# Side chains at the interface of a minibinder and a villin headpiece domain

The target was a villin headpiece domain from Prochlorococcus: MRKSLSLFRRVTYSLILFPFALGTLISPSFGKDESKKSPASQEDLVLYEGIGATYICFARKLDIEFQKASVVAAVTYVNVIEGKHDGKIKVAGDRKFTRKELLTAAEAQLVPAAVRYCPDEVPDKVKKQVKKYLKKVKEASKKK

The starting design was a 68-residue minibinder: TIEELIEELEEIVEEIEEEIDDDDISKSLLDAAKILLFIAREEADDDPELAKSLLKFAIAFLFSIRFN

The site comprised helical stretches of the target around Gln42 to Glu49, Lys100 to Tyr117 and Tyr133 to Ser141, together with the loop residues Ile89, Arg95 and Phe97. Binder helix 2 lay along target Ala105 to Val137, helix 3 ran from the region of Phe97 toward Gln42, and helix 1 reached Ser141.

All structures and binding effects described here were computed, and none was measured. Each candidate was compared with the parent sequence, meaning the best design up to that point, and every substitution was made in the binder.

## The end of helix 3 and the flank of helix 1

F63N gave a predicted gain. Phe63, near the end of helix 3, had rested on target Val91, whereas Asn63 lay against target Gln42. An unfavorable approach between binder Lys27 and target Arg116 also disappeared. A small amide may suit this edge of the site better than a large hydrophobic ring. F63N entered the parent sequence.

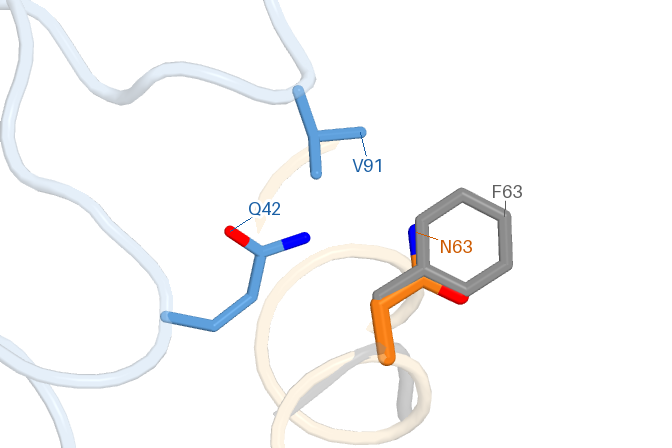
F63N with target Gln42 and Val91, showing the old side chain in gray, the new one in orange and target residues in blue. Here and below, any dashes link polar atoms that lie close in one sampled model; the description keeps to bonds found in a majority of the models.

E11D was predicted to be neutral. Glu11 in helix 1 had no stable partner, and the shorter Asp11 formed a salt bridge with target Lys144. An ion pair with the last residue of a chain is probably too exposed and mobile to add much. Glu11 was retained.

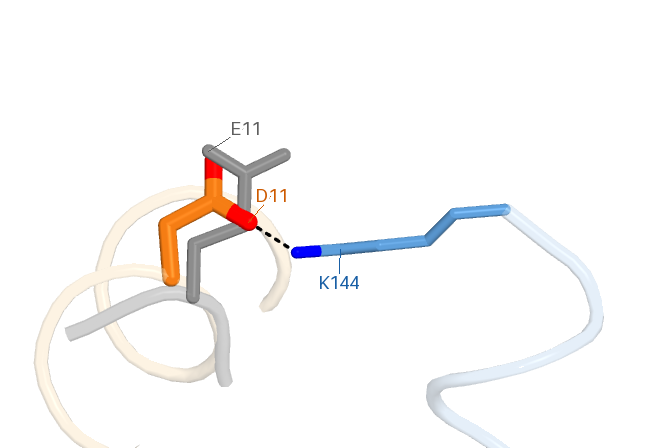
E11D with target Lys144.

## The central faces of helices 2 and 3

K27W/D31Y ranked far lower. In helix 2 of the parent, Lys27 had lain against target Arg116, while Asp31 formed a salt bridge with that arginine and touched target Leu134. The candidate could not be placed reliably on the target. Loss of the ion pair or crowding by the aromatic rings could be responsible, and neither substitution was kept.

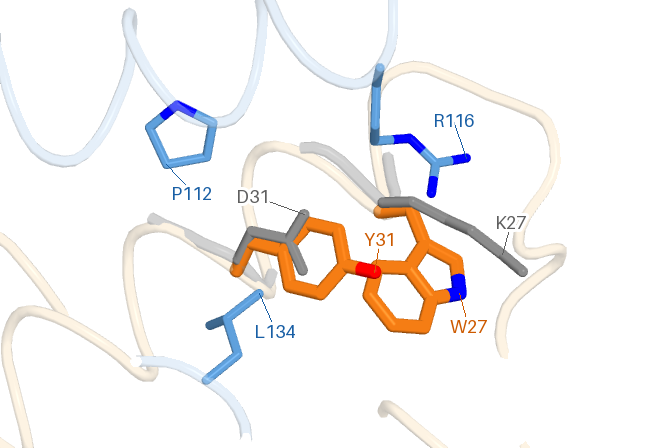
K27W/D31Y with target Pro112, Arg116 and Leu134.

F38Q/R66P was predicted to weaken binding. Phe38 in helix 2 had covered target Tyr133, Lys136 and Val137, and Gln38 no longer reached the valine. Position 66 had no regular partner before or after, but proline can distort a helix, and Lys56 and Ile59 in the same helix lost their contacts with target Ala92 and Val91. Binder Ile25 newly met target Val46. Either substitution might explain the result, and both were dropped.

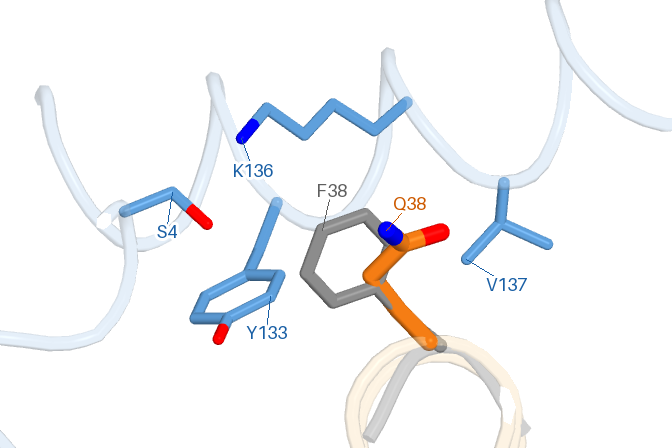
F38Q with target Tyr133, Lys136 and Val137.

A large predicted loss followed D31N/F61Y, for which no dependable complex was obtained. Asn31 lacked the charge that had paired Asp31 with target Arg116. Tyr61 added a hydroxyl to a helix 3 ring that had sat against target Leu45 and Gln109, perhaps without room for it. Both rejected candidates that altered Asp31 carried a second substitution, so its own importance remained an inference.

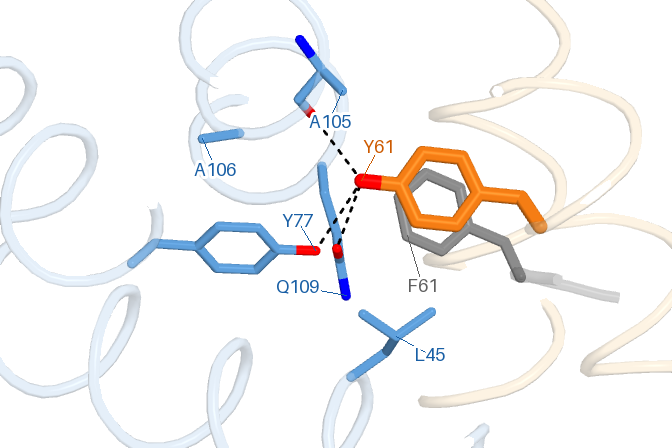
F61Y with target Leu45, Tyr77, Ala105 and Gln109.

E42V/S53W was computed to be strongly unfavorable and was discarded. Binder Glu42 in helix 2 had no lasting target contact. Ser53 in helix 3, however, had hydrogen-bonded to target Arg95 and Glu101 while lying against Phe97. The candidate's binding mode was uncertain. Tryptophan in so close a polar niche seemed the likelier cause, although it was not tested alone.

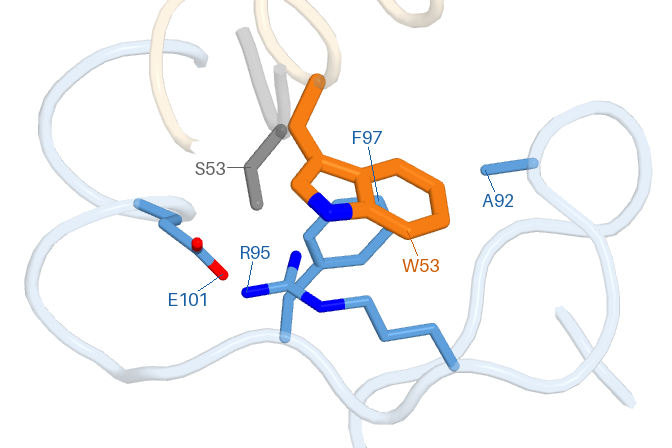
S53W with target Arg95, Phe97 and Glu101.

## Helix 1 beside Ser141

E10D left the ranking essentially unchanged. Asp10 touched target Ser141 as Glu10 had, although binder Glu14 lost its hydrogen bond to that serine and binder Ile59 lost touch with target Val91. Side-chain length apparently mattered little at this margin, and Glu10 stayed.

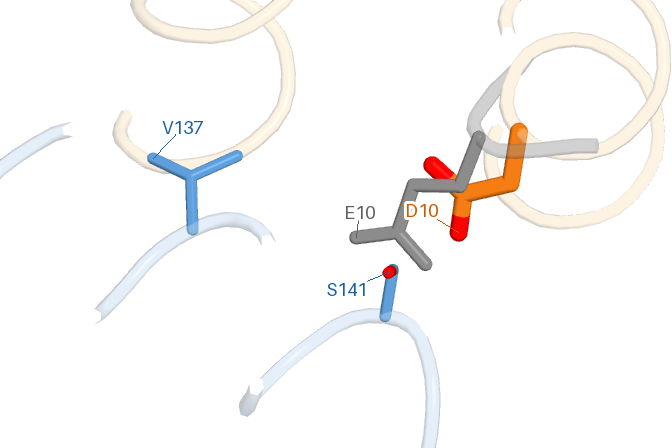
E10D with target Val137 and Ser141.

## The nonpolar middle of the site

F57V was predicted to be severely deleterious. Phe57 in helix 3 had occupied a hydrophobic pocket formed by target Ile89, Phe97, Leu102 and Ala105, and with valine the model found no convincing bound arrangement. Valine is also nonpolar, but it is much shorter and less suited to helices, so it probably left the pocket unfilled. This single substitution tied the loss directly to position 57, and Phe57 was kept.

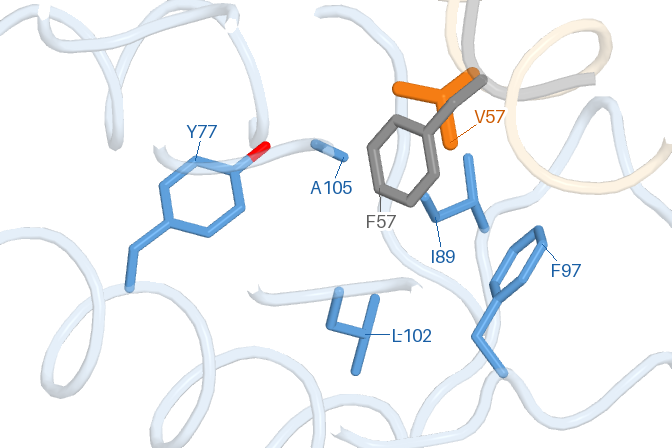
F57V with target Ile89, Phe97, Leu102 and Ala105.

E17Q/A32L also ranked far below the parent sequence and was set aside. Glu17 in helix 1 had no consistent partner, while Ala32 in helix 2 had fitted against target Gln109. No trustworthy complex emerged. Leucine may have held the helices apart where a methyl group had sufficed, though a contribution from E17Q could not be excluded.

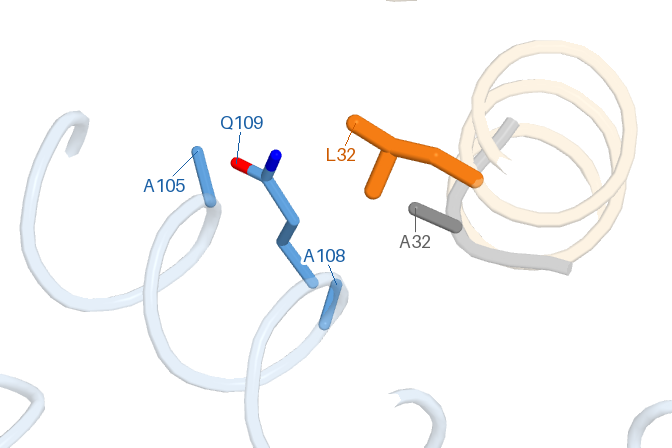
A32L with target Ala105, Ala108 and Gln109.

## The patch from Gln42 to Val46

S64Y produced a large predicted gain. Ser64 in helix 3 had touched target Gln42 and hydrogen-bonded to its backbone. Tyr64 gave up that bond but spread across target Gln42, Glu43 and Val46. Tyrosine suits such a mixed surface, since its ring can cover nonpolar atoms while its hydroxyl remains in water.

The rest of the interface adjusted as well. Binder Leu29 reached target Val46, binder Phe57 reached target Leu45, and binder Glu49 formed a salt bridge with target Arg95, whose positive charge was no longer close to binder Lys56. Binder Ser28 and Ala60 lost contact with target Ala113 and Val91, respectively. Broader packing plausibly outweighed these losses, and S64Y joined F63N in the parent sequence.

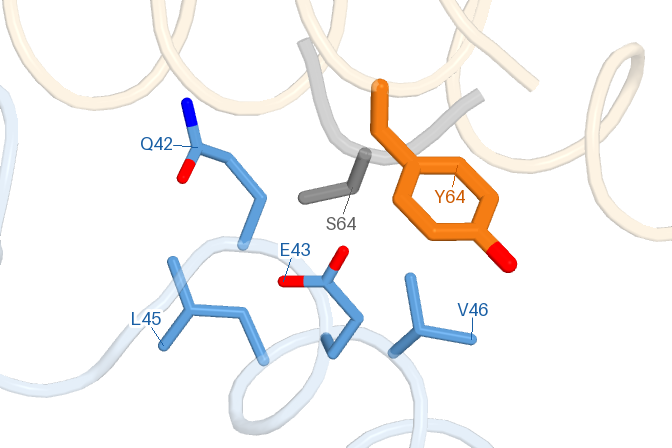
S64Y with target Gln42, Glu43, Leu45 and Val46.

## Around Ala108 and Ala92

L36Q was computed to make little difference. Gln36 in helix 2 lay on target Ala108 as Leu36 had, and binder Leu50 gained a contact with target Thr104. The methylene groups of glutamine could apparently stand in for leucine on this shallow surface. The parent kept Leu36.

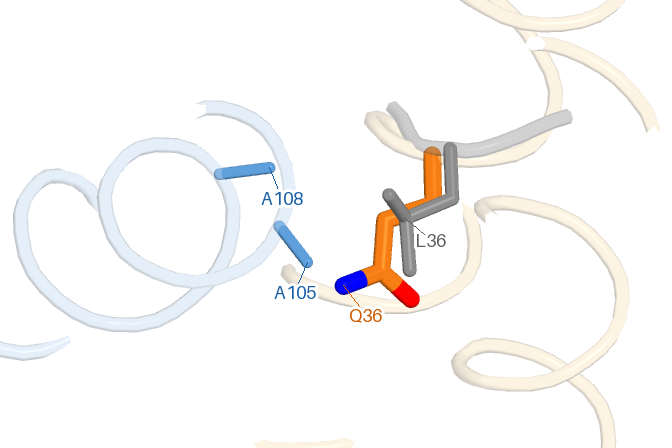
L36Q with target Ala105 and Ala108.

K56L was predicted to weaken binding sharply and was rejected. Lys56 in helix 3 had rested on target Ala92, and Leu56 kept that contact while adding one with target Phe97. The contacts did not explain the loss, a reminder that extra hydrophobic packing need not improve a design.

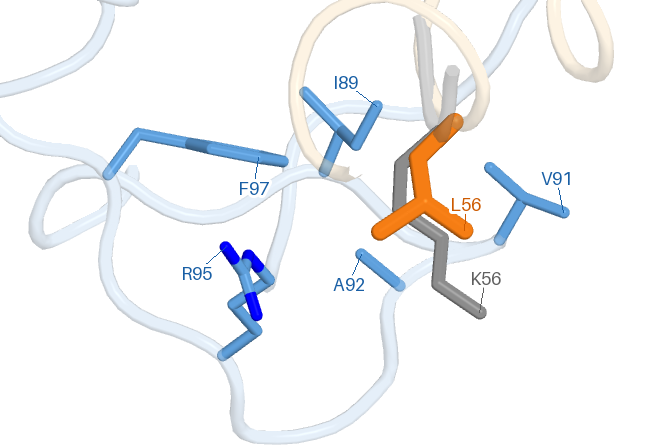
K56L with target Val91, Ala92, Arg95 and Phe97.

## The rim of the interface

The effect of E14D was predicted to be negligible. Glu14 in helix 1 only grazed target Ser141 and Lys142 in this parent, whereas Asp14 hydrogen-bonded to Ser141. An exposed hydrogen bond competes with water, which may be why it brought no advantage. Glu14 remained.

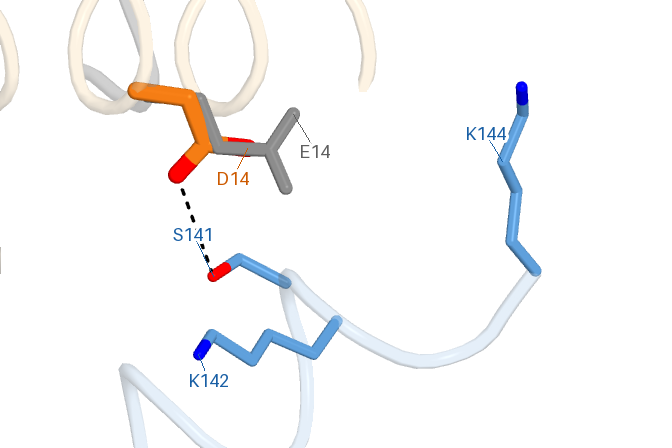
E14D with target Ser141, Lys142 and Lys144.

D46T ranked level with the parent sequence and was not adopted. Neither aspartate nor threonine at the end of helix 2 held a persistent contact with the target, so the negative charge there appeared dispensable.

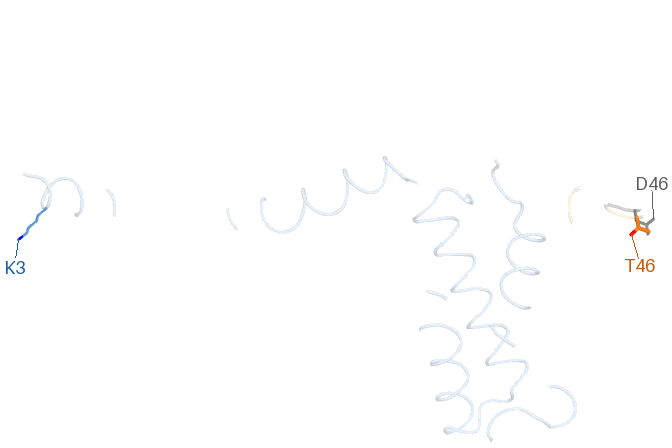
D46T with target Lys3.

I59H led to a predicted loss. Both Ile59 and His59 in helix 3 touched target Val91, but binder Ile39 lost its contact with target Thr104. A polar imidazole is probably a poorer partner for valine than an aliphatic side chain is. Ile59 was retained.

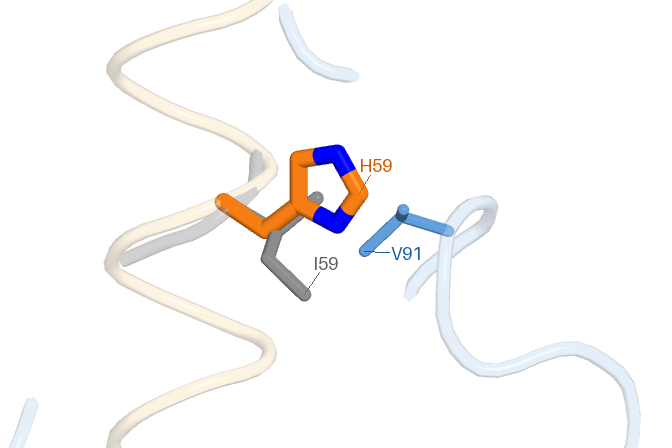
I59H with target Val91.

D46E was predicted to be neutral. The longer acid at the end of helix 2 still found no stable partner on the target. As with threonine, the result suggested a tolerant position outside the interface, and Asp46 stayed.

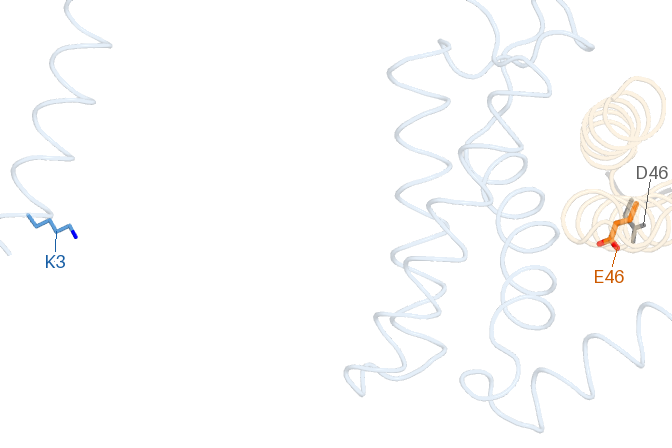
D46E with target Lys3.

## Beside Arg95 and Gln109

K52E/F67D was predicted to strengthen binding. Lys52 in helix 3 had made no regular target contact, while Glu52 formed a salt bridge with target Arg95, replacing the one from binder Glu49. Position 67 was clear of the target as either residue. Reversing a positive charge near an arginine offered a plausible explanation, but removing an unengaged hydrophobic ring may also have helped, and the effects were not separated. Both substitutions were carried forward.

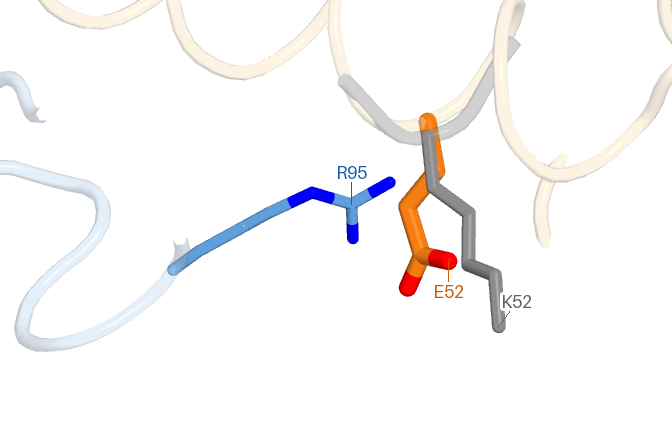
K52E with target Arg95.

A32S was computed to be highly unfavorable and was not kept. Ser32 in helix 2 preserved the contact of Ala32 with target Gln109 and added a hydrogen bond to target Glu49. Binder Asp24 and Ser28 also gained contacts with target Tyr117, as did binder Leu50 with target Thr104. These additions did not account for the loss. Burying a hydroxyl, or serine's weaker preference for helices, may have been costly. Together with the leucine candidate, this suggested a position needing something both small and nonpolar.

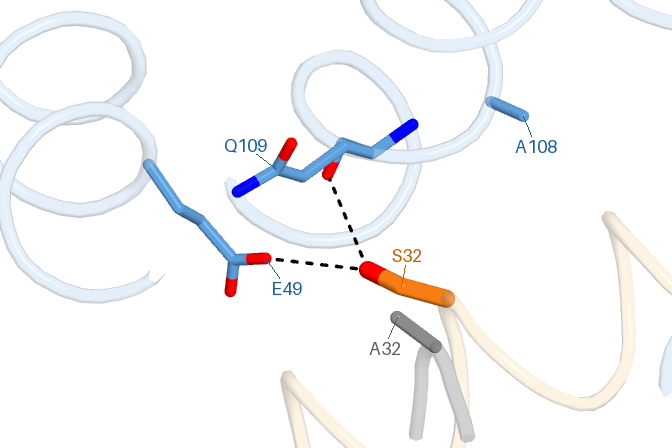
A32S with target Glu49, Ala108 and Gln109.

L36Q, made in the updated parent sequence, again ranked about the same. Leu36 had lain on target Ala105 and Ala108, and Gln36 kept the Ala108 contact while hydrogen-bonding to the backbone of Ala105. Binder Leu50 reached target Thr104, but binder Ser53 lost its hydrogen bonds to target Arg95 and Glu101. The changes may have offset one another, and Leu36 remained.

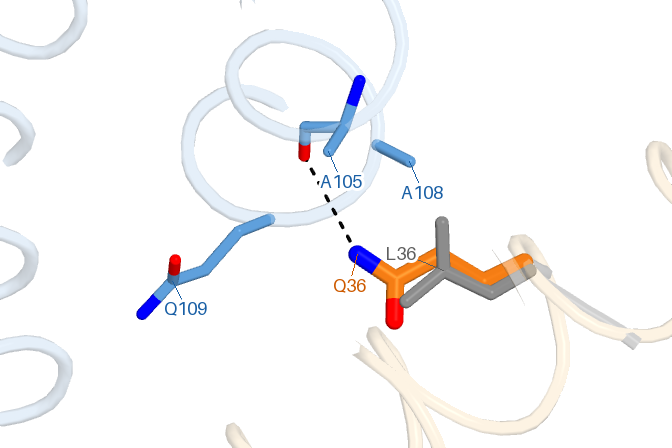
L36Q with target Ala105, Ala108 and Gln109.

## The complete interface

The best design carried K52E/F63N/S64Y/F67D. It ranked far above the starting design, and its interface was predicted with confidence.

Its sequence was: TIEELIEELEEIVEEIEEEIDDDDISKSLLDAAKILLFIAREEADDDPELAESLLKFAIAFLNYIRDN

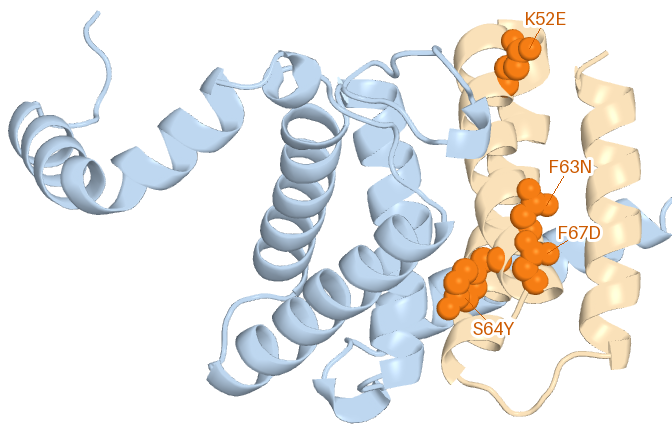
The final complex, with the target in pale blue, the binder in pale orange and the side chains that differ from the start as orange spheres.

The predictions favored a binder anchored by aromatic residues on helix 3, with Phe57 filling the target pocket of Leu45, Ile89, Phe97, Leu102 and Ala105, and Tyr64 covering target Gln42, Glu43 and Val46. Single substitutions also supported alanine at binder position 32 against target Gln109, lysine at 56 beside target Ala92, isoleucine at 59 on target Val91, and asparagine over phenylalanine at 63.

Evidence from paired substitutions was less direct. It favored acidic side chains opposite the target's arginines, with Asp31 at Arg116 and Glu52 at Arg95. It also favored keeping the small, polar Ser53 beside target Arg95 and Glu101, Phe38 over target Tyr133 and Val137, and Phe61 against target Leu45 and Gln109.

The predictions argued against shrinking Phe57, placing a polar residue at 32 or 59, or putting leucine at 56, and more tentatively against added bulk at 27, 31, 32 or 53 and proline in helix 3. Binder positions 10, 11, 14, 36 and 46 tolerated the substitutions tried, and new hydrogen bonds or salt bridges among them brought no predicted benefit.